The target was an acyl carrier protein from Lactobacillales, a small protein that carries growing acyl chains during fatty acid synthesis. Its binding site was a largely helical, acidic surface with a short stretch of loop.

Target sequence: MTKSEIFNKIKATLVESLDVDPETITESTNIVDDLQADSISIMEFTLALEDEFGIEISDEDAEHILTIGQVSDYISQKIA

Starting antibody Fv: VH: EVTLKESGPALVKPTQTLTLTCTFSGFTLSTPREGIGWIRQPPGKALEWLANIYGNDQKFYNPSLKNRLTISKDTSKNQVVLTMTNMDPVDTATYYCARLELATLDVWGQGTMVTVSS VL: DIQMTQSPSSLSASVGDRVTITCLASEDIRYRLAWYQQKPGKAPKLLIYAAAILESGVPSRFSGSGSGTDYTLTISSLQPEDFATYYCQQRRSTPWTFGGGTKVEIK

Folding the sequences together gives this model.
């Protein structure tokens, strides 16, 4: 799976979880600051990513993932 | 590789029950996010959604056809079965099954033509 | 039920033309919109999902945009292989309804 394909699936997951405009999302988009996600929404998004990519995201790892680009990089490494 | 193939009778008489089987490979129906949908298309007309089934056995039906449709899965055979009762000539269409992933029908079978006539 | 009104129902275009197809939903579908391409005798092929996200392997001349009730598929420079019928589909609520289709023909 290419990095571009991973990024697009993350965007689709954001649309389903947070109702965000997919055209406004970039790698620098911050989940909290730019998308104003609360802790419940972040948990639901994290669970959706785990289901989409077949991975487990630890609470410790989730604390270091602030931007969509960082989510993409993390997932790319986890499924490599 | 993900593949899906529809099978069933090419010809059905009015009032009979149609049974269609979708045989798939390359994925399993094990999660609530992955599913199989059934869609039909009358000759020269638009697509119509019929039913979905997901890996957790959650099922959804088109309300206009709800009393006529039953969807089920057999995970041991990688199959999903659609049953449609009381067939009528207006139900003549190509019937497709497709994989549901992340809110979309991303891989489709080739379709099977079902003609309803006496 | 959410009705999807697709326009135009058909159009004629030349290779290289910019083509725009629209879908109007009867209520807000919150980006839950997909675009499909269908050639005669073939199954539909997914082009765009979540209103604007391009499916893997789909040429970049295809793009989607829109919000609320109004959504658009654009082909920036029409190619010979793009002559087909295009459908939108909403997935906001069941029944998941399709637009009536837009047939793109060679001029």
């Amino acid at each position: 799976m290419t990095k571009s394909e991973i990024f697009n699936k993350i965007k689709a997951t954001l649309v389903e979880s947070l109702d965000v405009d997919p055209e406004t999302i970039t790698e620098s988009t911050n989940i909290v600051d730019d998308l104003q996600a609360d802790s419940i929404s972040i948990m639901e998004f994290t669970l959706a990513l785990e289901d989409e990519f077949g991975i487990e995201i630890s609470d410790e790892d989730a604390e270091h993932i602030l931007t969509i680009g960082q989510v993409s990089d993390y997932i790319s490494q986890k499924i490599a | 590789e993900v593949t899906l193939k529809e099978s069933g009778p090419a010809l059905v008489k009015p009032t009979q029950t149609l049974t269609l089987t979708c045989t798939f490979s390359g994925f399993t129906l094990s999660t609530p996010r992955e599913g199989i949908g059934w869609i039909r298309q009358p000759p020269g007309k638009a697509l119509e959604w019929l039913a979905n089934i997901y890996g957790n056995d959650q099922k959804f039906y088109n309300p206009s056809l709800k009393n006529r449709l039953t969807i089920s899965k057999d995970t041991s055979k990688n199959q999903v079965v659609l049953t449609m009762t009381n067939m009528d000539p207006v139900d003549t269409a190509t019937y497709y099954c497709a994989r549901l992933e992340l809110a979309t029908l991303d891989v489709w079978g080739q379709g099977t033509m079902v003609t309803v006539s006496s | 039920d959410i009705q999807m009104t697709q326009s135009p129902s058909s159009l004629s275009a030349s290779v290289g033309d910019r083509v725009t197809i629209t879908c109007l939903a009867s209520e807000d579908i919150r980006y839950r919109l997909a675009w499909y391409q269908q050639k005669p005798g073939k199954a539909p092929k997914l082009l765009i999902y979540a209103a604007a996200i391009l499916e893997s392997g789909v040429p970049s001349r295809f793009s989607g945009s829109g919000s609320g009730t109004d959504y658009t598929l654009t082909i920036s420079s029409l190619q010979p292989e793009d002559f087909a019928t295009y459908y939108c589909q909403q997935r906001r609520s069941t029944p998941w309804t399709f637009g009536g289709g837009t047939k793109v023909e060679i001029k």

Binder residues are marked HC (heavy chain) or LC (light chain) and numbered sequentially along each chain; unmarked residues belong to the target. The site spanned helical residues from Glu5 to Glu16, the Asp19–Asp21 loop, the adjoining Pro22 and Glu23, and a helical patch around Asp51 and Glu52. All structures and binding outcomes described here were computed, not measured.

## Round 1: LC A52S

Judged against the starting design, LC A52S conferred improved predicted binding. Serine at this CDR-L2 position lay against Glu23, as alanine had, and its hydroxyl may have better suited that polar neighbor. Elsewhere, HC Arg33 reached Glu52 and LC Arg32 hydrogen-bonded to the Val15 backbone, while LC Ala50 left Val15. This variant became the current lead.

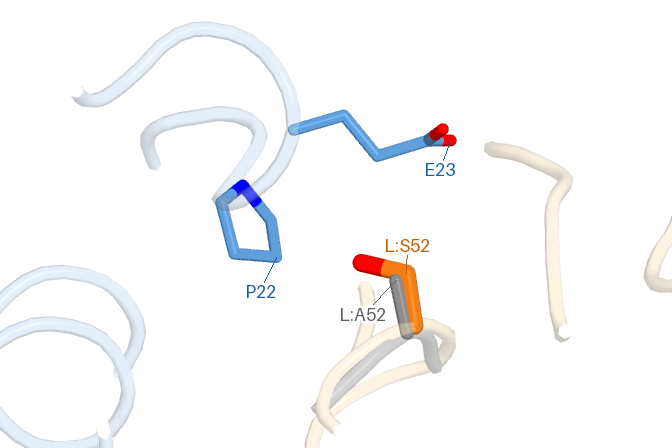
LC A52S near Pro22 and Glu23, with the old side chain in gray, the new one in orange and target residues in blue. These views use one predicted model apiece and draw its polar contacts as dashes; a bond that most other predictions lack is treated as absent in the text.

## Round 2: LC R32K

Once LC R32K was made, the modeled interaction remained about as strong as before. Lysine kept this CDR-L1 position's salt bridge to Asp19, but the bridges from LC positions 32 and 91 to Glu16 disappeared. New packing around Val15 and Glu16 may have offset that loss. The substitution was not retained.

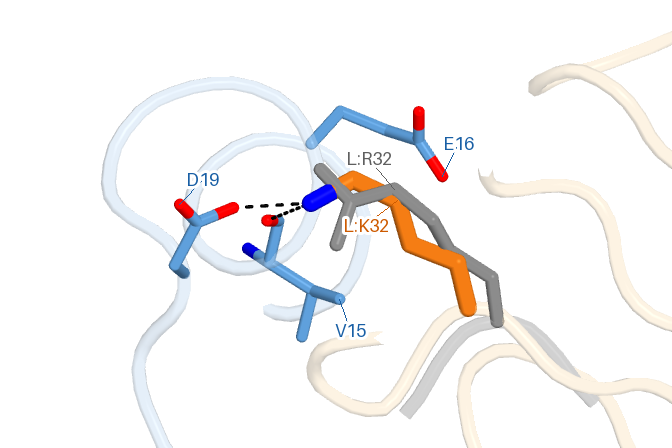
LC R32K with Val15, Glu16 and Asp19.

## Round 3: LC-independent substitution HC R33Q

The HC R33Q variant was predicted to roughly match the current lead, which stayed in place. In CDR-H1, arginine had touched Asp51 and Glu52, whereas glutamine reached only Asp51. The positive charge appeared dispensable despite these acidic neighbors.

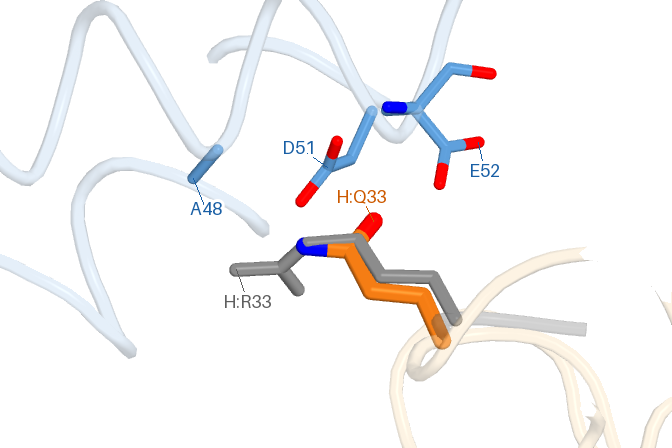
HC R33Q with Ala48, Asp51 and Glu52.

## Round 4: LC I53T

Modeling suggested that, upon LC I53T, the binder lost much of its affinity. The CDR-L2 isoleucine had nestled among Asn8, Lys11, Ala12 and Pro22, a patch that the smaller, more polar threonine probably covered poorly. No reliable bound structure emerged, and the variant was dropped.

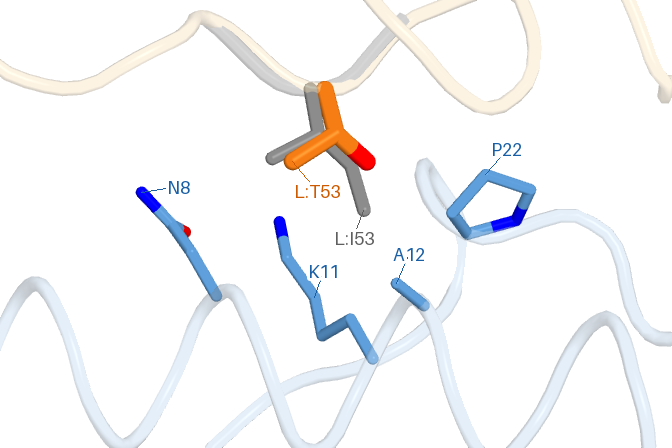
LC I53T laid onto the earlier design's pose, with Asn8, Lys11, Ala12 and Pro22.

## Round 5: HC R33A

Following HC R33A, the antibody was expected to bind about as tightly as the current lead. Alanine preserved contact with Asp51, though not Glu52, again suggesting that the long side chain added little. The lead was unchanged.

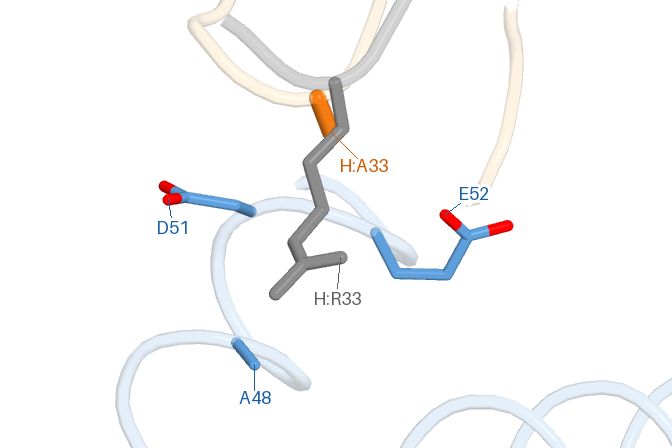
HC R33A with Ala48, Asp51 and Glu52.

## Round 6: LC I53Q

Against the current lead, LC I53Q lost heavily on predicted binding and was discarded. The variant could not be placed on the target with confidence. Since both glutamine and the shorter threonine fared poorly, isoleucine's nonpolar fit against Ala12 and Pro22 probably mattered more than reach.

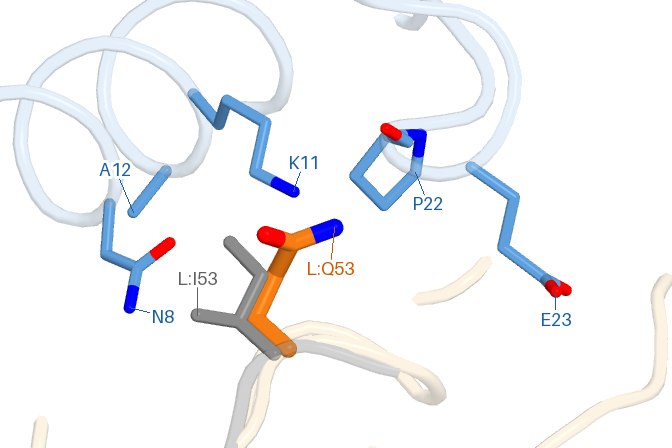
LC I53Q laid onto the earlier design's pose, with Asn8, Lys11, Ala12, Pro22 and Glu23.

## Round 7: LC S52E

Relative to the current lead, LC S52E conferred greatly diminished predicted binding. Serine had rested against Glu23, where a longer, negatively charged side chain would plausibly be repelled, although no dependable pose was available to show this. Serine was kept.

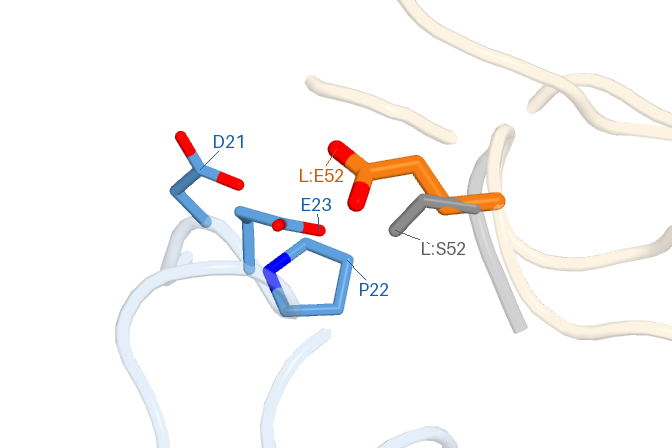
LC S52E with Asp21, Pro22 and Glu23.

## Round 8: LC Y31N

Once LC Y31N was made, the computed interaction was severely undermined. The CDR-L1 tyrosine had lain along Asp19, Val20, Asp21 and Pro22, and asparagine presumably could not replace its broad ring. The variant's bound position was uncertain, and it was set aside.

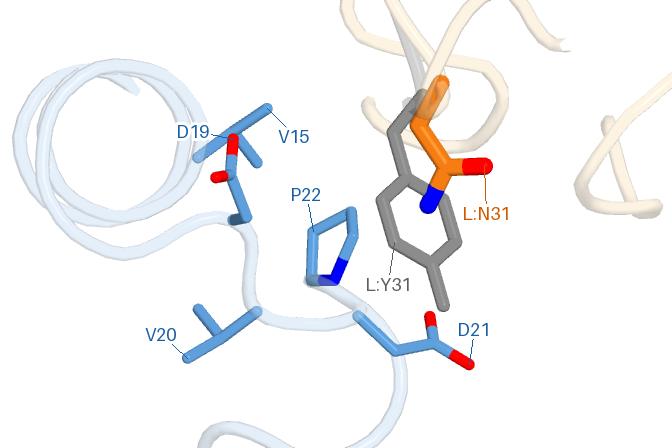
LC Y31N laid onto the earlier design's pose, with Val15 and Asp19 through Pro22.

## Round 9: LC R30Y

Compared with LC R30Y, the current lead was predicted to remain by far the better binder. The CDR-L1 arginine had leaned against Asp19 and formed a salt bridge, which neutral tyrosine cannot make. That loss was a likely cause, but the variant yielded no trustworthy complex.

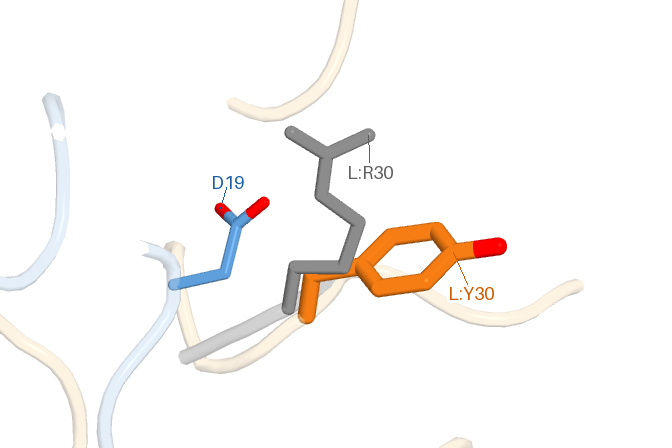
LC R30Y laid onto the earlier design's pose, with Asp19.

## Round 10: LC Y31V

Modeling indicated a steep loss of affinity upon LC Y31V, which was not kept. No reliable pose was found. Nonpolar valine, like polar asparagine, failed to replace tyrosine along Asp19 through Pro22, suggesting that this stretch needed a large, flat side chain.

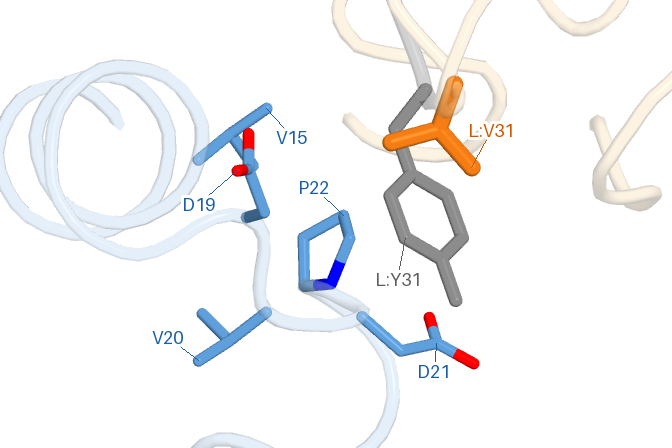
LC Y31V laid onto the earlier design's pose, with Val15 and Asp19 through Pro22.

## Round 11: LC R91H

Following LC R91H, the antibody was predicted to bind more tightly. This CDR-L3 position exchanged a salt bridge with Glu16 for a hydrogen bond to the same residue. The compact histidine may have fitted more easily, but the contacts alone did not explain the gain. The substitution was carried forward.

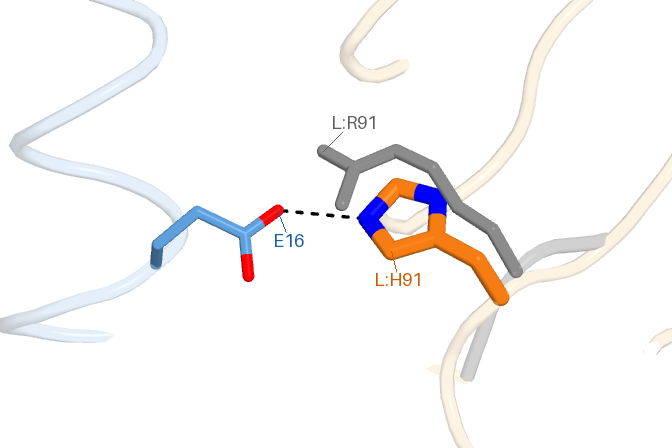
LC R91H with Glu16.

## Round 12: LC Y49S

Against the current lead, LC Y49S lost by a wide margin on computed binding and was dropped. The framework tyrosine had covered Ala12, whereas serine made no lasting contact. LC Ala50 also left Ala12, HC Leu102 left Lys9, and LC His91 lost its hydrogen bond to Glu16, suggesting that the ring helped seat neighboring loops.

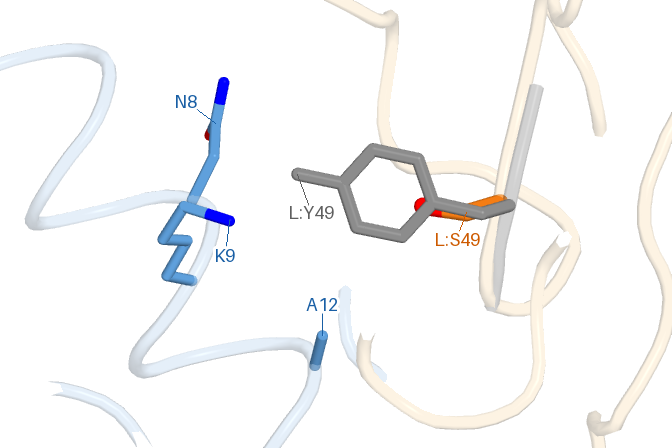
LC Y49S with Asn8, Lys9 and Ala12.

## Round 13: HC L102K

Judged against the current lead, HC L102K conferred far weaker predicted binding. The CDR-H3 leucine had sat against Lys9 and Glu52. Lysine may have been repelled by Lys9 or been costly to bury, though the complex could not be modeled with confidence. Leucine was retained.

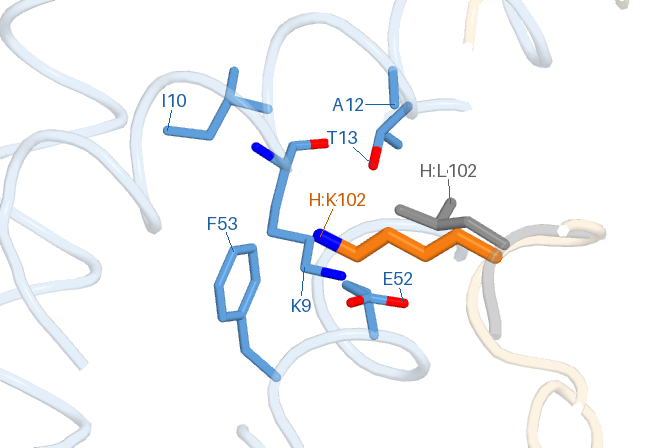
HC L102K laid onto the earlier design's pose, with Lys9, Ala12, Thr13 and Glu52 among the residues drawn.

## Round 14: LC R32K

Once LC R32K was made in the lead containing LC His91, the modeled interaction was strengthened. Lysine kept the Asp19 salt bridge and lay against Val15 and Glu16, giving up arginine's hydrogen bonds to their backbones and its Glu16 bridge. LC Ala50 gained contact with Val15 and LC His91 drew against Glu16, while LC Ser56 lost packing with Glu5. Histidine's hold on Glu16 may explain why a previously neutral substitution now helped. It was carried forward.

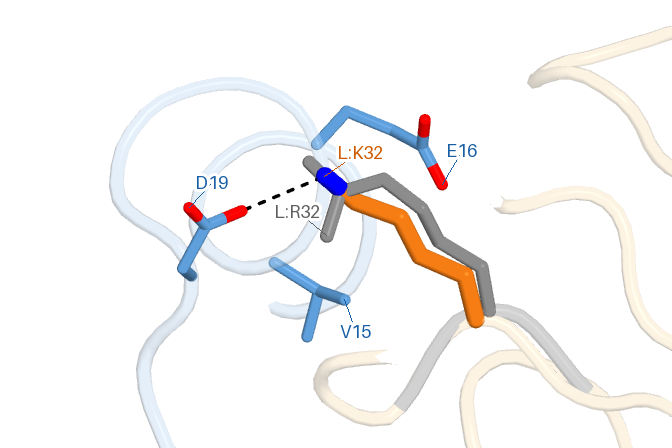
LC R32K with Val15, Glu16 and Asp19.

## Round 15: LC L54N

The LC L54N variant was predicted to roughly equal the current lead and was not adopted. Leucine and asparagine alike only grazed Asn8, consistent with a peripheral role for this CDR-L2 position.

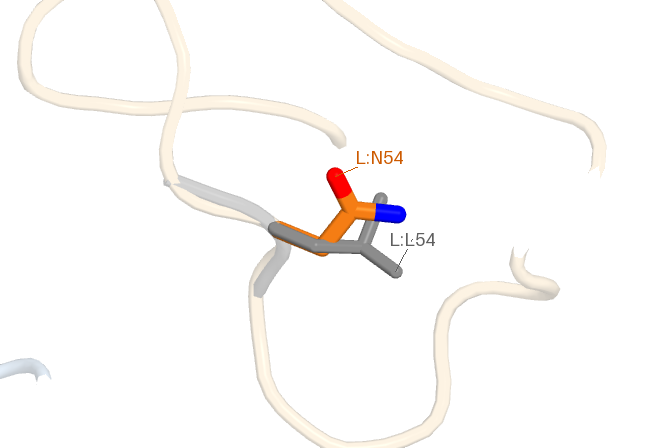
LC L54N, with no target residue close enough to be drawn.

## Round 16: HC E34K

Modeling suggested that, upon HC E34K, the binder gained affinity. The CDR-H1 glutamate had made no persistent contact, but lysine rested against Glu52 and hydrogen-bonded to the backbone of Asp51 and Glu52. HC Thr31 and the HC Arg33 backbone also gained hydrogen bonds to Asp51, while LC Tyr31 left Asp19. Reversing the charge probably let CDR-H1 settle onto this acidic patch. The variant became the current lead.

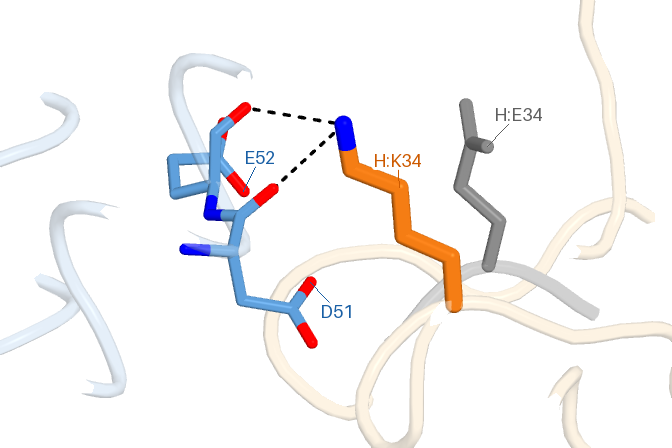
HC E34K with Asp51 and Glu52.

## Round 17: HC E101L

Following HC E101L, the antibody was expected to bind less tightly. Leucine removed a like-charge pairing between CDR-H3 and Glu52 while still touching that residue, but HC Lys34 lost its contacts with Asp51 and Glu52. HC Glu101, which was kept, may have helped position that lysine.

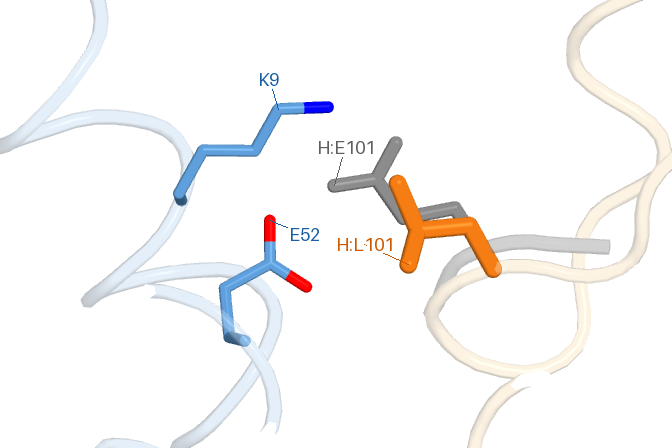
HC E101L with Lys9 and Glu52.

## Round 18: LC S52D

Against the current lead, LC S52D fell far behind on predicted binding and was discarded. Where serine had touched Glu23, aspartate brought a like charge close and lay against Pro22, which LC Ile53 no longer reached. LC Lys32 also traded packing with Val15 for a backbone hydrogen bond. As with glutamate here, repulsion from Glu23 was a plausible cause.

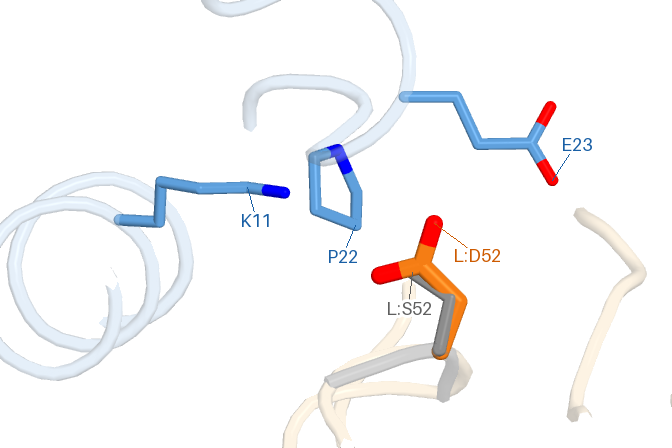
LC S52D with Lys11, Pro22 and Glu23.

## Final design and target preferences

The best design combined LC R32K/A52S/R91H with HC E34K. It was predicted to bind far better than the starting design, through a confidently modeled interface.

Final sequence: VH: EVTLKESGPALVKPTQTLTLTCTFSGFTLSTPRKGIGWIRQPPGKALEWLANIYGNDQKFYNPSLKNRLTISKDTSKNQVVLTMTNMDPVDTATYYCARLELATLDVWGQGTMVTVSS VL: DIQMTQSPSSLSASVGDRVTITCLASEDIRYKLAWYQQKPGKAPKLLIYAASILESGVPSRFSGSGSGTDYTLTISSLQPEDFATYYCQQHRSTPWTFGGGTKVEIK

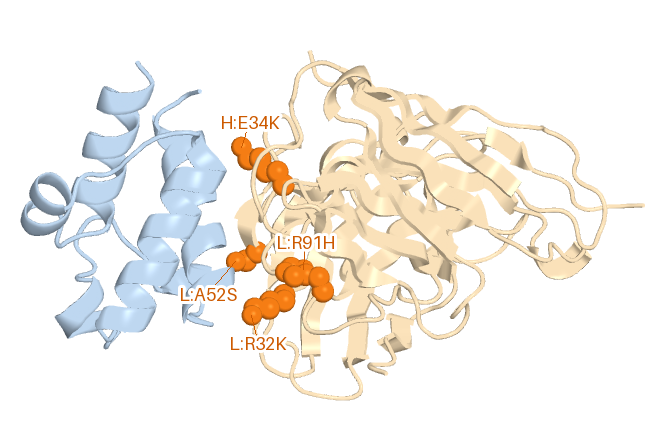
The final complex, with the target in pale blue, the binder in pale orange and side chains that differ from the start as orange spheres.

The predictions favored nonpolar and aromatic side chains at the center of the site: LC Tyr49, LC Ile53 and HC Leu102 around Ala12, and LC Tyr31 along Val20 through Pro22. Around that core, they favored positive charge at LC positions 30 and 32 facing Asp19, with lysine preferred at LC position 32 once LC His91 engaged Glu16. They also favored a small, neutral serine at LC position 52 and lysine at HC position 34, beside Asp51 and Glu52. HC position 33 and LC position 54 tolerated the substitutions tried.

The predictions disfavored smaller or more polar replacements in the core, loss of the LC Arg30 salt bridge, and acidic side chains beside Glu23. They also disfavored replacing HC Glu101 with leucine, suggesting that an apparent charge clash can be worth keeping when neighboring contacts depend on the residue.